# Single replacements in a minibinder against a metallo-beta-lactamase domain protein

The starting design was a 90-residue minibinder modelled against a metallo-beta-lactamase domain-containing protein from a marine sediment metagenome. All structures and binding outcomes described here were computed rather than measured.

Target sequence: MHIQVLGAHNCESQNSKLVSLLIDDVLAIDAGALTSSLSFEAQQKIKAILLTHQHYDHIRDIPTIAMNLFLRQATINVYSIPPVYDALVTHLLNDELYSNFLQQPAPNPTVRFTVIESDKPLRIEGYTVLAVPVKHNVPTVGASLAALMHLSRVS

Starting binder sequence: MSDGVEEDTGDEPAVVFTYLDGRVEIHRIELLNGPALDENGVLRFRLLDEPDAIYQLVLRDGEWRVYRDGVELTDIDPDKVVIITPEDAQ

Predicted starting complex, target first:
Amino acid sequence: MHIQVLGAHNCESQNSKLVSLLIDDVLAIDAGALTSSLSFEAQQKIKAILLTHQHYDHIRDIPTIAMNLFLRQATINVYSIPPVYDALVTHLLNDELYSNFLQQPAPNPTVRFTVIESDKPLRIEGYTVLAVPVKHNVPTVGASLAALMHLSRVS
Amino acid sequence: MSDGVEEDTGDEPAVVFTYLDGRVEIHRIELLNGPALDENGVLRFRLLDEPDAIYQLVLRDGEWRVYRDGVELTDIDPDKVVIITPEDAQ
Repeated sequence: MHIQVLGAHNCESQNSKLVSLLIDDVLAIDAGALTSSLSFEAQQKIKAILLTHQHYDHIRDIPTIAMNLFLRQATINVYSIPPVYDALVTHLLNDELYSNFLQQPAPNPTVRFTVIESDKPLRIEGYTVLAVPVKHNVPTVGASLAALMHLSRVS
Repeated sequence: MSDGVEEDTGDEPAVVFTYLDGRVEIHRIELLNGPALDENGVLRFRLLDEPDAIYQLVLRDGEWRVYRDGVELTDIDPDKVVIITPEDAQ
């Protein structure tokens, strides 16, 4: 198993990149600085993106990779919780800021979104993923905790 | 910086620690239970390069904490701990 840290920061400069992990060239965990360090060929090898939560430093490059794959007639699977879907469709892929690749092109949208359920193992590209729910303590202050993702490849 | 860190773990599980200062470390581990949390919300593991210490990743009341031999590690971001196991690790 090969693990590459593309970024680990909540702010970006030439020496720090937003959050993204790449596993075996095929599974990304978060999409902060996902595309800025990868060739178009490397981006096309990515089959799935697991988004831990909706903060911008974890989702920034979703529109970018969606466009790059759309132009290459490719698709990608995005796995996450409902608040992340809502953030994407409301604020990024809304046909105003960026094209709605969650619904376009019909009938096979570039971005396929699958809702993750807590405490249920999910099969992602030969990995078994167990998402553990994070309690939101203060919804009125907008605090959102990242979910711990336990990844196991299925033999 | 810690960006561009990479590791080939072979057939061994790994943990990714993200520190509050933004450093990232990848460690090969031995899972003592798991890969899921136990009934008390605890996952225990050793780092292969630190075999005498037992790490605990604990979920309690919706909050993550990381411990080494029962002492909380406050310089690690507990919300960004990733444990990755190969399929052959049971």

The binder's first strand paired with the target's N-terminal strand, running from binder Gly4 to Gly10 along target Val5, Ile3 and Met1. At the binder's other end, Ile83 and Thr85 made backbone hydrogen bonds with target Leu151, while Ile84 lay against target Met1, Ile3, Ile23 and Leu151. Each mutant carried one replacement in the baseline, the best binder up to that point.

## p.Glu87Lys

Binder Glu87, in the C-terminal loop, rested against target Arg153. The lysine mutant ranked far higher and became the baseline. Lys87 hydrogen-bonded to the backbone of target Glu125 and lay against Gly126 and Tyr127. Binder Asp88 gained a salt bridge with target Arg123, while contacts with target His150 and one bond to His9 disappeared. The gain may have come from the tail settling on a different patch, rather than from the positive charge itself.

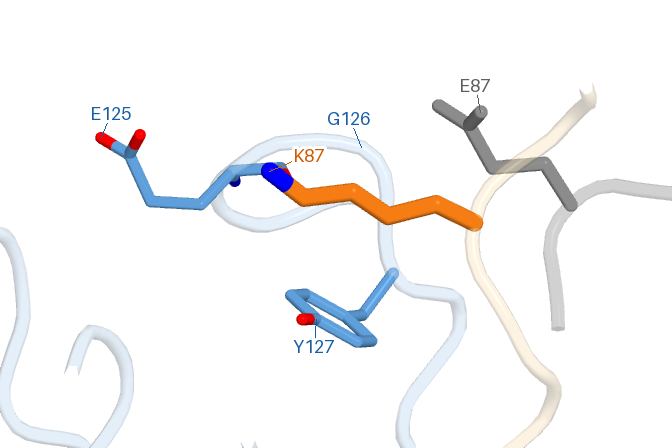
The p.Glu87Lys site with target Glu125, Gly126 and Tyr127; close-ups show the old side chain in gray, the new in orange and target residues in blue. These views use one predicted model apiece and draw its polar contacts as dashes; some don't hold up in repeat predictions, and the text doesn't count them.

## p.Ile84Leu

Ile84, in the binder's seventh strand, touched target Met1, Ile23 and Ile29. Leucine was inferior by the score and was not kept. It reached target Ile3 and Leu151 but left Ile29, and the Asp88 salt bridge and binder Glu6's hydrogen bond to target His2 were lost. Because the two residues are equal in size, shape probably mattered: isoleucine branches closer to the backbone, which also suits a strand.

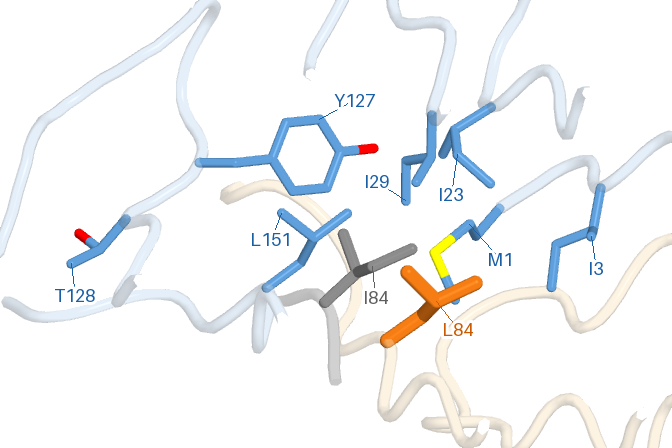
The p.Ile84Leu site with target Met1, Ile3, Ile23, Ile29 and Leu151.

## p.Pro35Asp

Binder Pro35 sat in a loop against target Pro121 and Thr128. Aspartate was predicted to be advantageous and joined Lys87 in the baseline. Asp35 kept only the Thr128 contact, binder Leu57 met target Val132, and the Asp88 salt bridge was absent. A polar side chain may suit the threonine's surroundings, but these contacts did not clearly explain the gain.

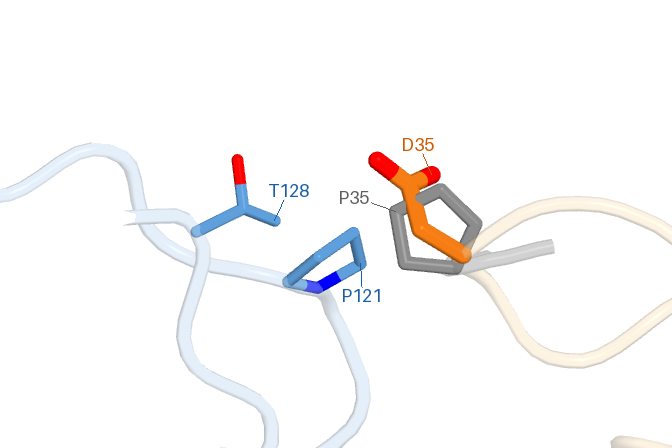
The p.Pro35Asp site with target Pro121 and Thr128.

## p.Thr85Arg

In this baseline, binder Thr85 lay against target Thr128 and paired with its backbone. Arginine ranked far lower and was discarded. The binder moved, with Arg85 pairing instead with target Leu151 and touching Ser152. Binder Asp35, Ala36 and Leu57 lost contacts, although new ones formed at target Val134 and Lys135. The long, charged side chain probably fitted poorly where compact threonine had supported the pairing with Thr128.

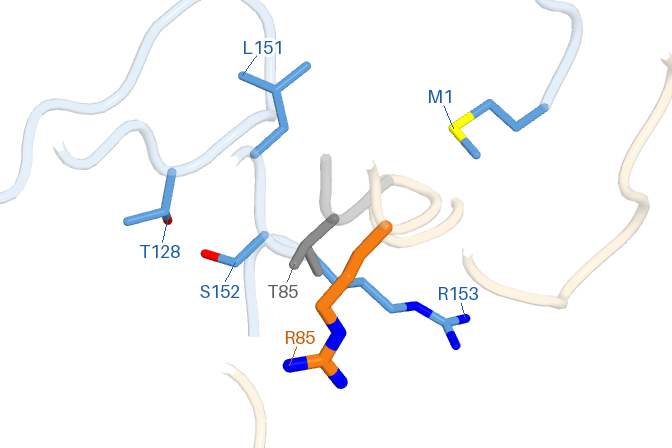
The p.Thr85Arg site with target Thr128, Leu151 and Ser152.

## p.Leu31Pro

Leu31, in the binder's third strand, had no lasting contact with the target. Proline was predicted to be damaging and was rejected. It made no contact either, and binder Leu57 lost target Val132. Proline lacks the amide hydrogen used in strand pairing, so it may have disturbed the binder's own sheet.

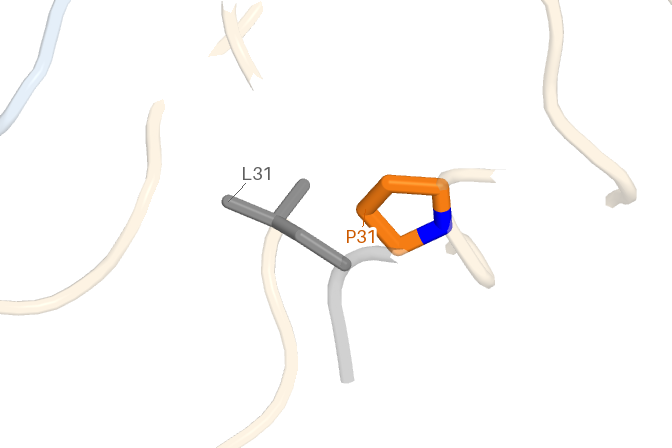
The p.Leu31Pro site, with no target residue near enough to draw.

## p.Glu7Ile

Binder Glu7 paired through its backbone with target Ile3. The isoleucine mutant ranked below the baseline and was dropped. The pairing survived and binder Thr9 gained contact with target Met1, but binder Asp3 and Val82 lost target Ser16 and Leu21, respectively. The hydrophobic side chain found no partner of its own, which suggested that a polar one suited this position better.

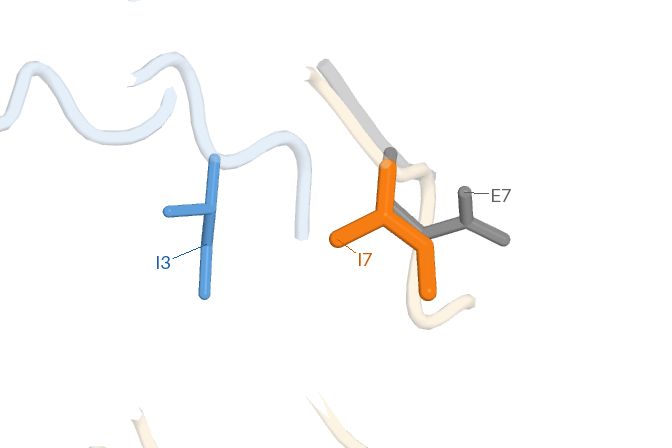
The p.Glu7Ile site with target Ile3.

## p.Ile84Leu with Asp35 present

In the baseline carrying Asp35, binder Ile84 touched target Met1, Ile23, Ile29 and Tyr127. Leucine was far inferior by the score, so isoleucine stayed. Leu84 exchanged target Ile29 and Tyr127 for Ile3, the binder shifted position, and binder Glu6, Val16 and Asp35 lost contacts. Both leucine mutants had left target Ile29, supporting the inference that this hydrophobic patch selected for shape.

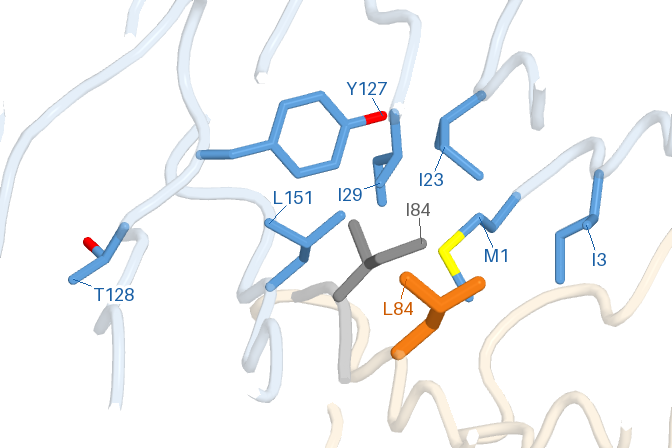
The p.Ile84Leu site with target Met1, Ile3, Ile23, Ile29 and Tyr127.

## p.Thr74Pro

Binder Thr74 occupied a loop with no consistent target contact. Proline was predicted to be tolerated but offered no advantage and was not adopted. It also stayed clear of the target, and the loop presumably accommodated its ring more easily than a strand would.

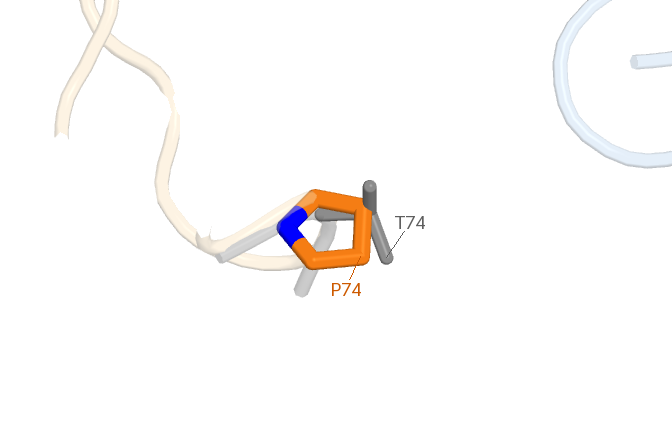
The p.Thr74Pro site, with no target residue near enough to draw.

## p.Leu20Pro

Leu20, in another binder loop, likewise lacked a persistent target contact. This mutant was superior by the score, and Pro20 entered the baseline beside Asp35 and Lys87. The proline only grazed target His136. Elsewhere, binder Asp35 and Trp64 gained hydrogen bonds to target Thr128 and Asp119, respectively, and binder Val16 reached target Ile3, while binder Ala36 and Val82 lost contacts. The effect was probably indirect, perhaps through a stiffer loop that repositioned the surrounding strands.

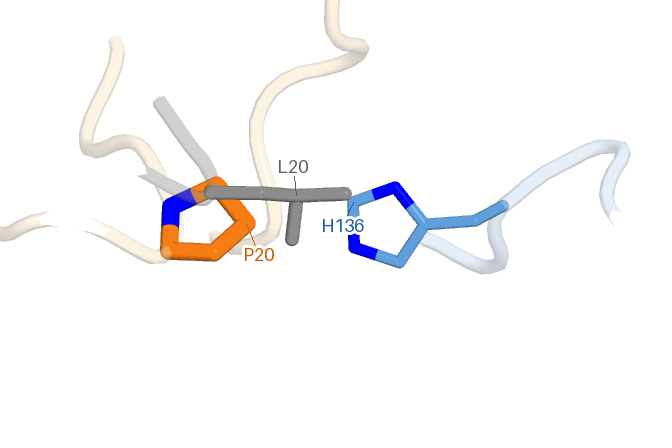
The p.Leu20Pro site with target His136.

## p.Tyr19Ser

Tyr19, in the binder's second strand, did not regularly touch the target. Serine ranked lower and was not retained. It made no contact itself, but the new Asp35 and Trp64 hydrogen bonds disappeared, as did binder Glu63's contact with target Lys135. The aromatic ring may have supported the fold that presented these residues.

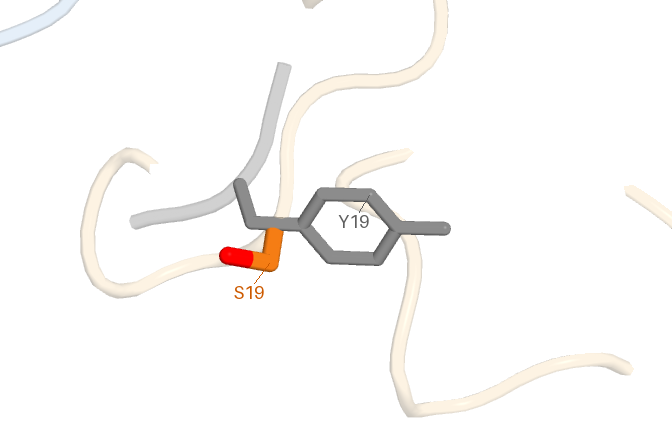
The p.Tyr19Ser site, with no target residue near enough to draw.

## p.Lys87Glu

Binder Lys87 lay against target Gly126 and Tyr127. Restoring glutamate left the ranking about level, and the baseline kept lysine. Glu87 formed a salt bridge with target Arg123 and a backbone hydrogen bond with Gly126, while binder Ile84 lost target Ile29. The tail thus stayed on the same patch with either charge, suggesting that lysine's earlier advantage depended on the rest of the sequence.

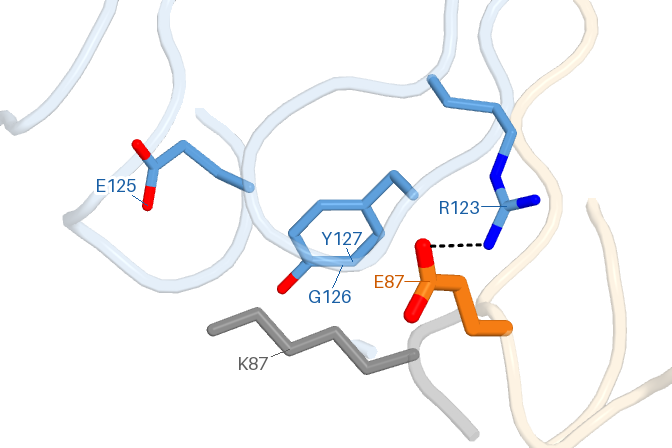
The p.Lys87Glu site with target Arg123, Glu125, Gly126 and Tyr127.

## p.Asp88Asn

Binder Asp88 made only marginal contact with target Arg123 and Gly126. Asparagine was neutral by the score and was not carried forward. Asn88 had no stable partner, but binder Asp35 formed a salt bridge with target Arg123, and binder Val42 and Gln56 reached target Met149 and Leu145. The charge at position 88 appeared dispensable, possibly because another acid could serve the arginine.

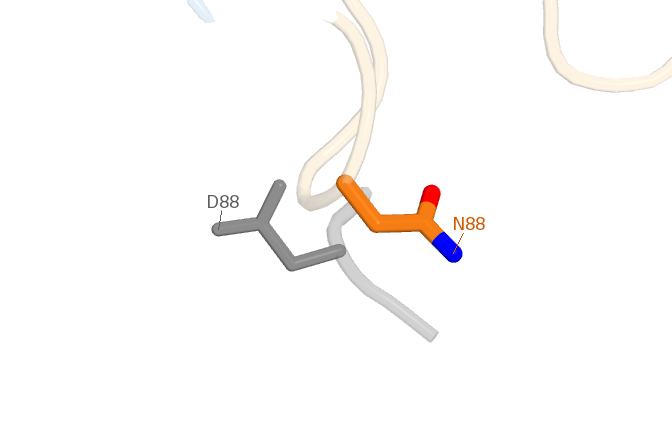
The p.Asp88Asn site, with no target residue near enough to draw.

## p.Asp79Ser

Asp79, in the binder's seventh strand, paired through its backbone with target Val134. Serine was predicted to be strongly damaging and was rejected. The binder was displaced, leaving Ser79 just brushing target Val132. Binder Glu63 and Trp64 lost target Lys135, and binder Asp77 lost His136. Aspartate may have held this stretch in place, although its backbone bond alone did not explain why the side chain mattered.

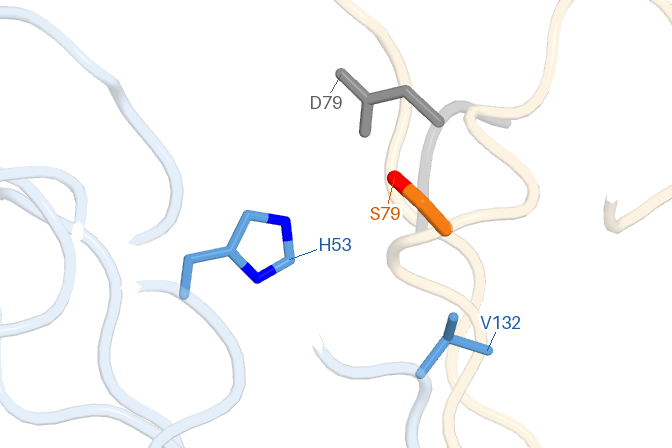
The p.Asp79Ser site with target His53 and Val132.

## p.Asp3Glu

Binder Asp3 hydrogen-bonded to target His9 and the Lys17 backbone, and touched Ser16 and Lys17. Glutamate ranked about the same, so aspartate remained. Glu3 preserved these interactions and added target Gly7, while binder Arg65 reached target Asn137. This polar site apparently accepted an acid of either length.

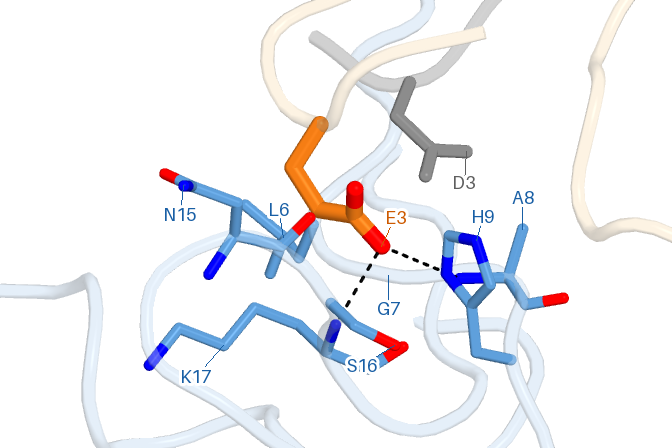
The p.Asp3Glu site with target Gly7, His9, Ser16 and Lys17.

## p.Met1Leu

The binder's Met1 lightly touched target His9 and Asn15. The leucine mutant was far inferior by the score and was set aside. Leu1 settled against target Asn15, and binder Asp21 and Ala36 gained contacts. However, the Asp35 and Trp64 hydrogen bonds were lost, along with binder Val16's contact with target Ile3. Closer contact at the terminus may have come at the expense of the wider interface.

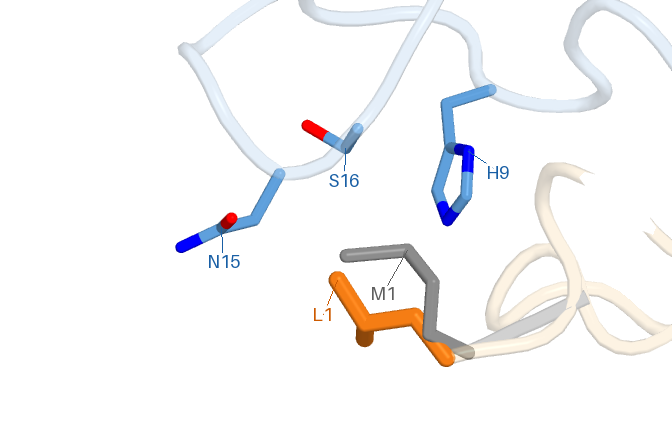
The p.Met1Leu site with target His9, Asn15 and Ser16.

## p.Met1Tyr

Binder Met1, at the fringe of target His9 and Asn15, was also replaced by tyrosine. This mutant ranked far lower and left the baseline unchanged. Like leucine, Tyr1 rested on target Asn15, and binder Val16 again lost target Ile3 while Asp35 lost its hydrogen bond. Binder Glu63 also left target Lys135. Flexible, unbranched methionine may have fitted more easily than either substitute, but the local contacts did not account for such large penalties.

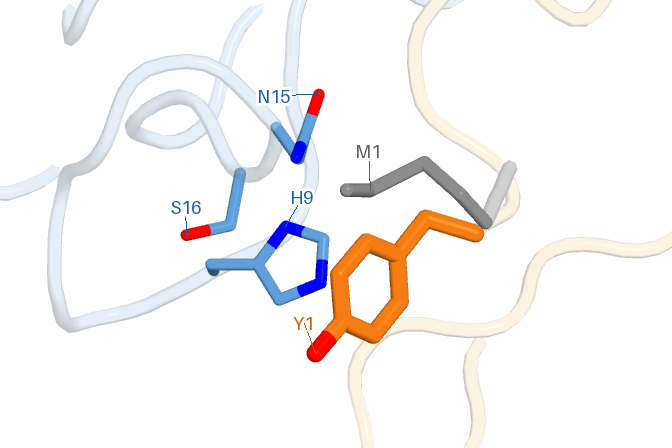
The p.Met1Tyr site with target His9, Asn15 and Ser16.

## The resulting design and the target's preferences

The best design combined p.Leu20Pro, p.Pro35Asp and p.Glu87Lys. It ranked far above the starting binder, and its interface was predicted with confidence.

Final binder sequence: MSDGVEEDTGDEPAVVFTYPDGRVEIHRIELLNGDALDENGVLRFRLLDEPDAIYQLVLRDGEWRVYRDGVELTDIDPDKVVIITPKDAQ

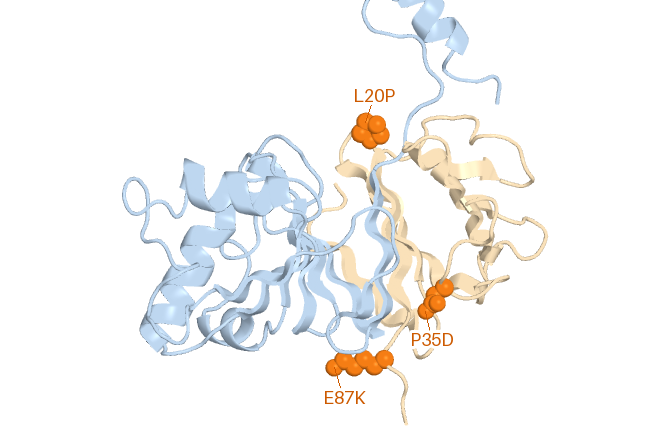
The whole final complex, with the target in pale blue, the binder in pale orange and the side chains of Pro20, Asp35 and Lys87 as orange spheres.

The predictions favored a binder that paired with two target strands. Binder residues 4 to 10 followed target Met1 to Val5, while binder Asp79, Val81, Ile83 and Thr85 paired with target Val134, Val132, Leu130 and Thr128, respectively. Within these binder strands, the preferred side chains were polar glutamate at 7, aspartate at 79, compact threonine at 85, and isoleucine at 84 against target Met1, Ile23, Ile29 and Tyr127.

Around the strands, the models favored an acid at binder position 3 near target His9 and Lys17, and aspartate at 35 beside target Thr128. Binder Trp64 covered target Leu130 and Val132 and bonded to Asp119, and binder Lys80 formed a salt bridge with target Asp30, though neither was varied. Binder position 87 ultimately accepted either charge, and 88 did not need one.

At binder positions with little direct contact, the predictions favored Met1, Tyr19 and the loop residue Pro20. They argued against leucine at 84, arginine at 85, serine at 19 or 79, isoleucine at 7, leucine or tyrosine at 1, and proline within the strand at 31.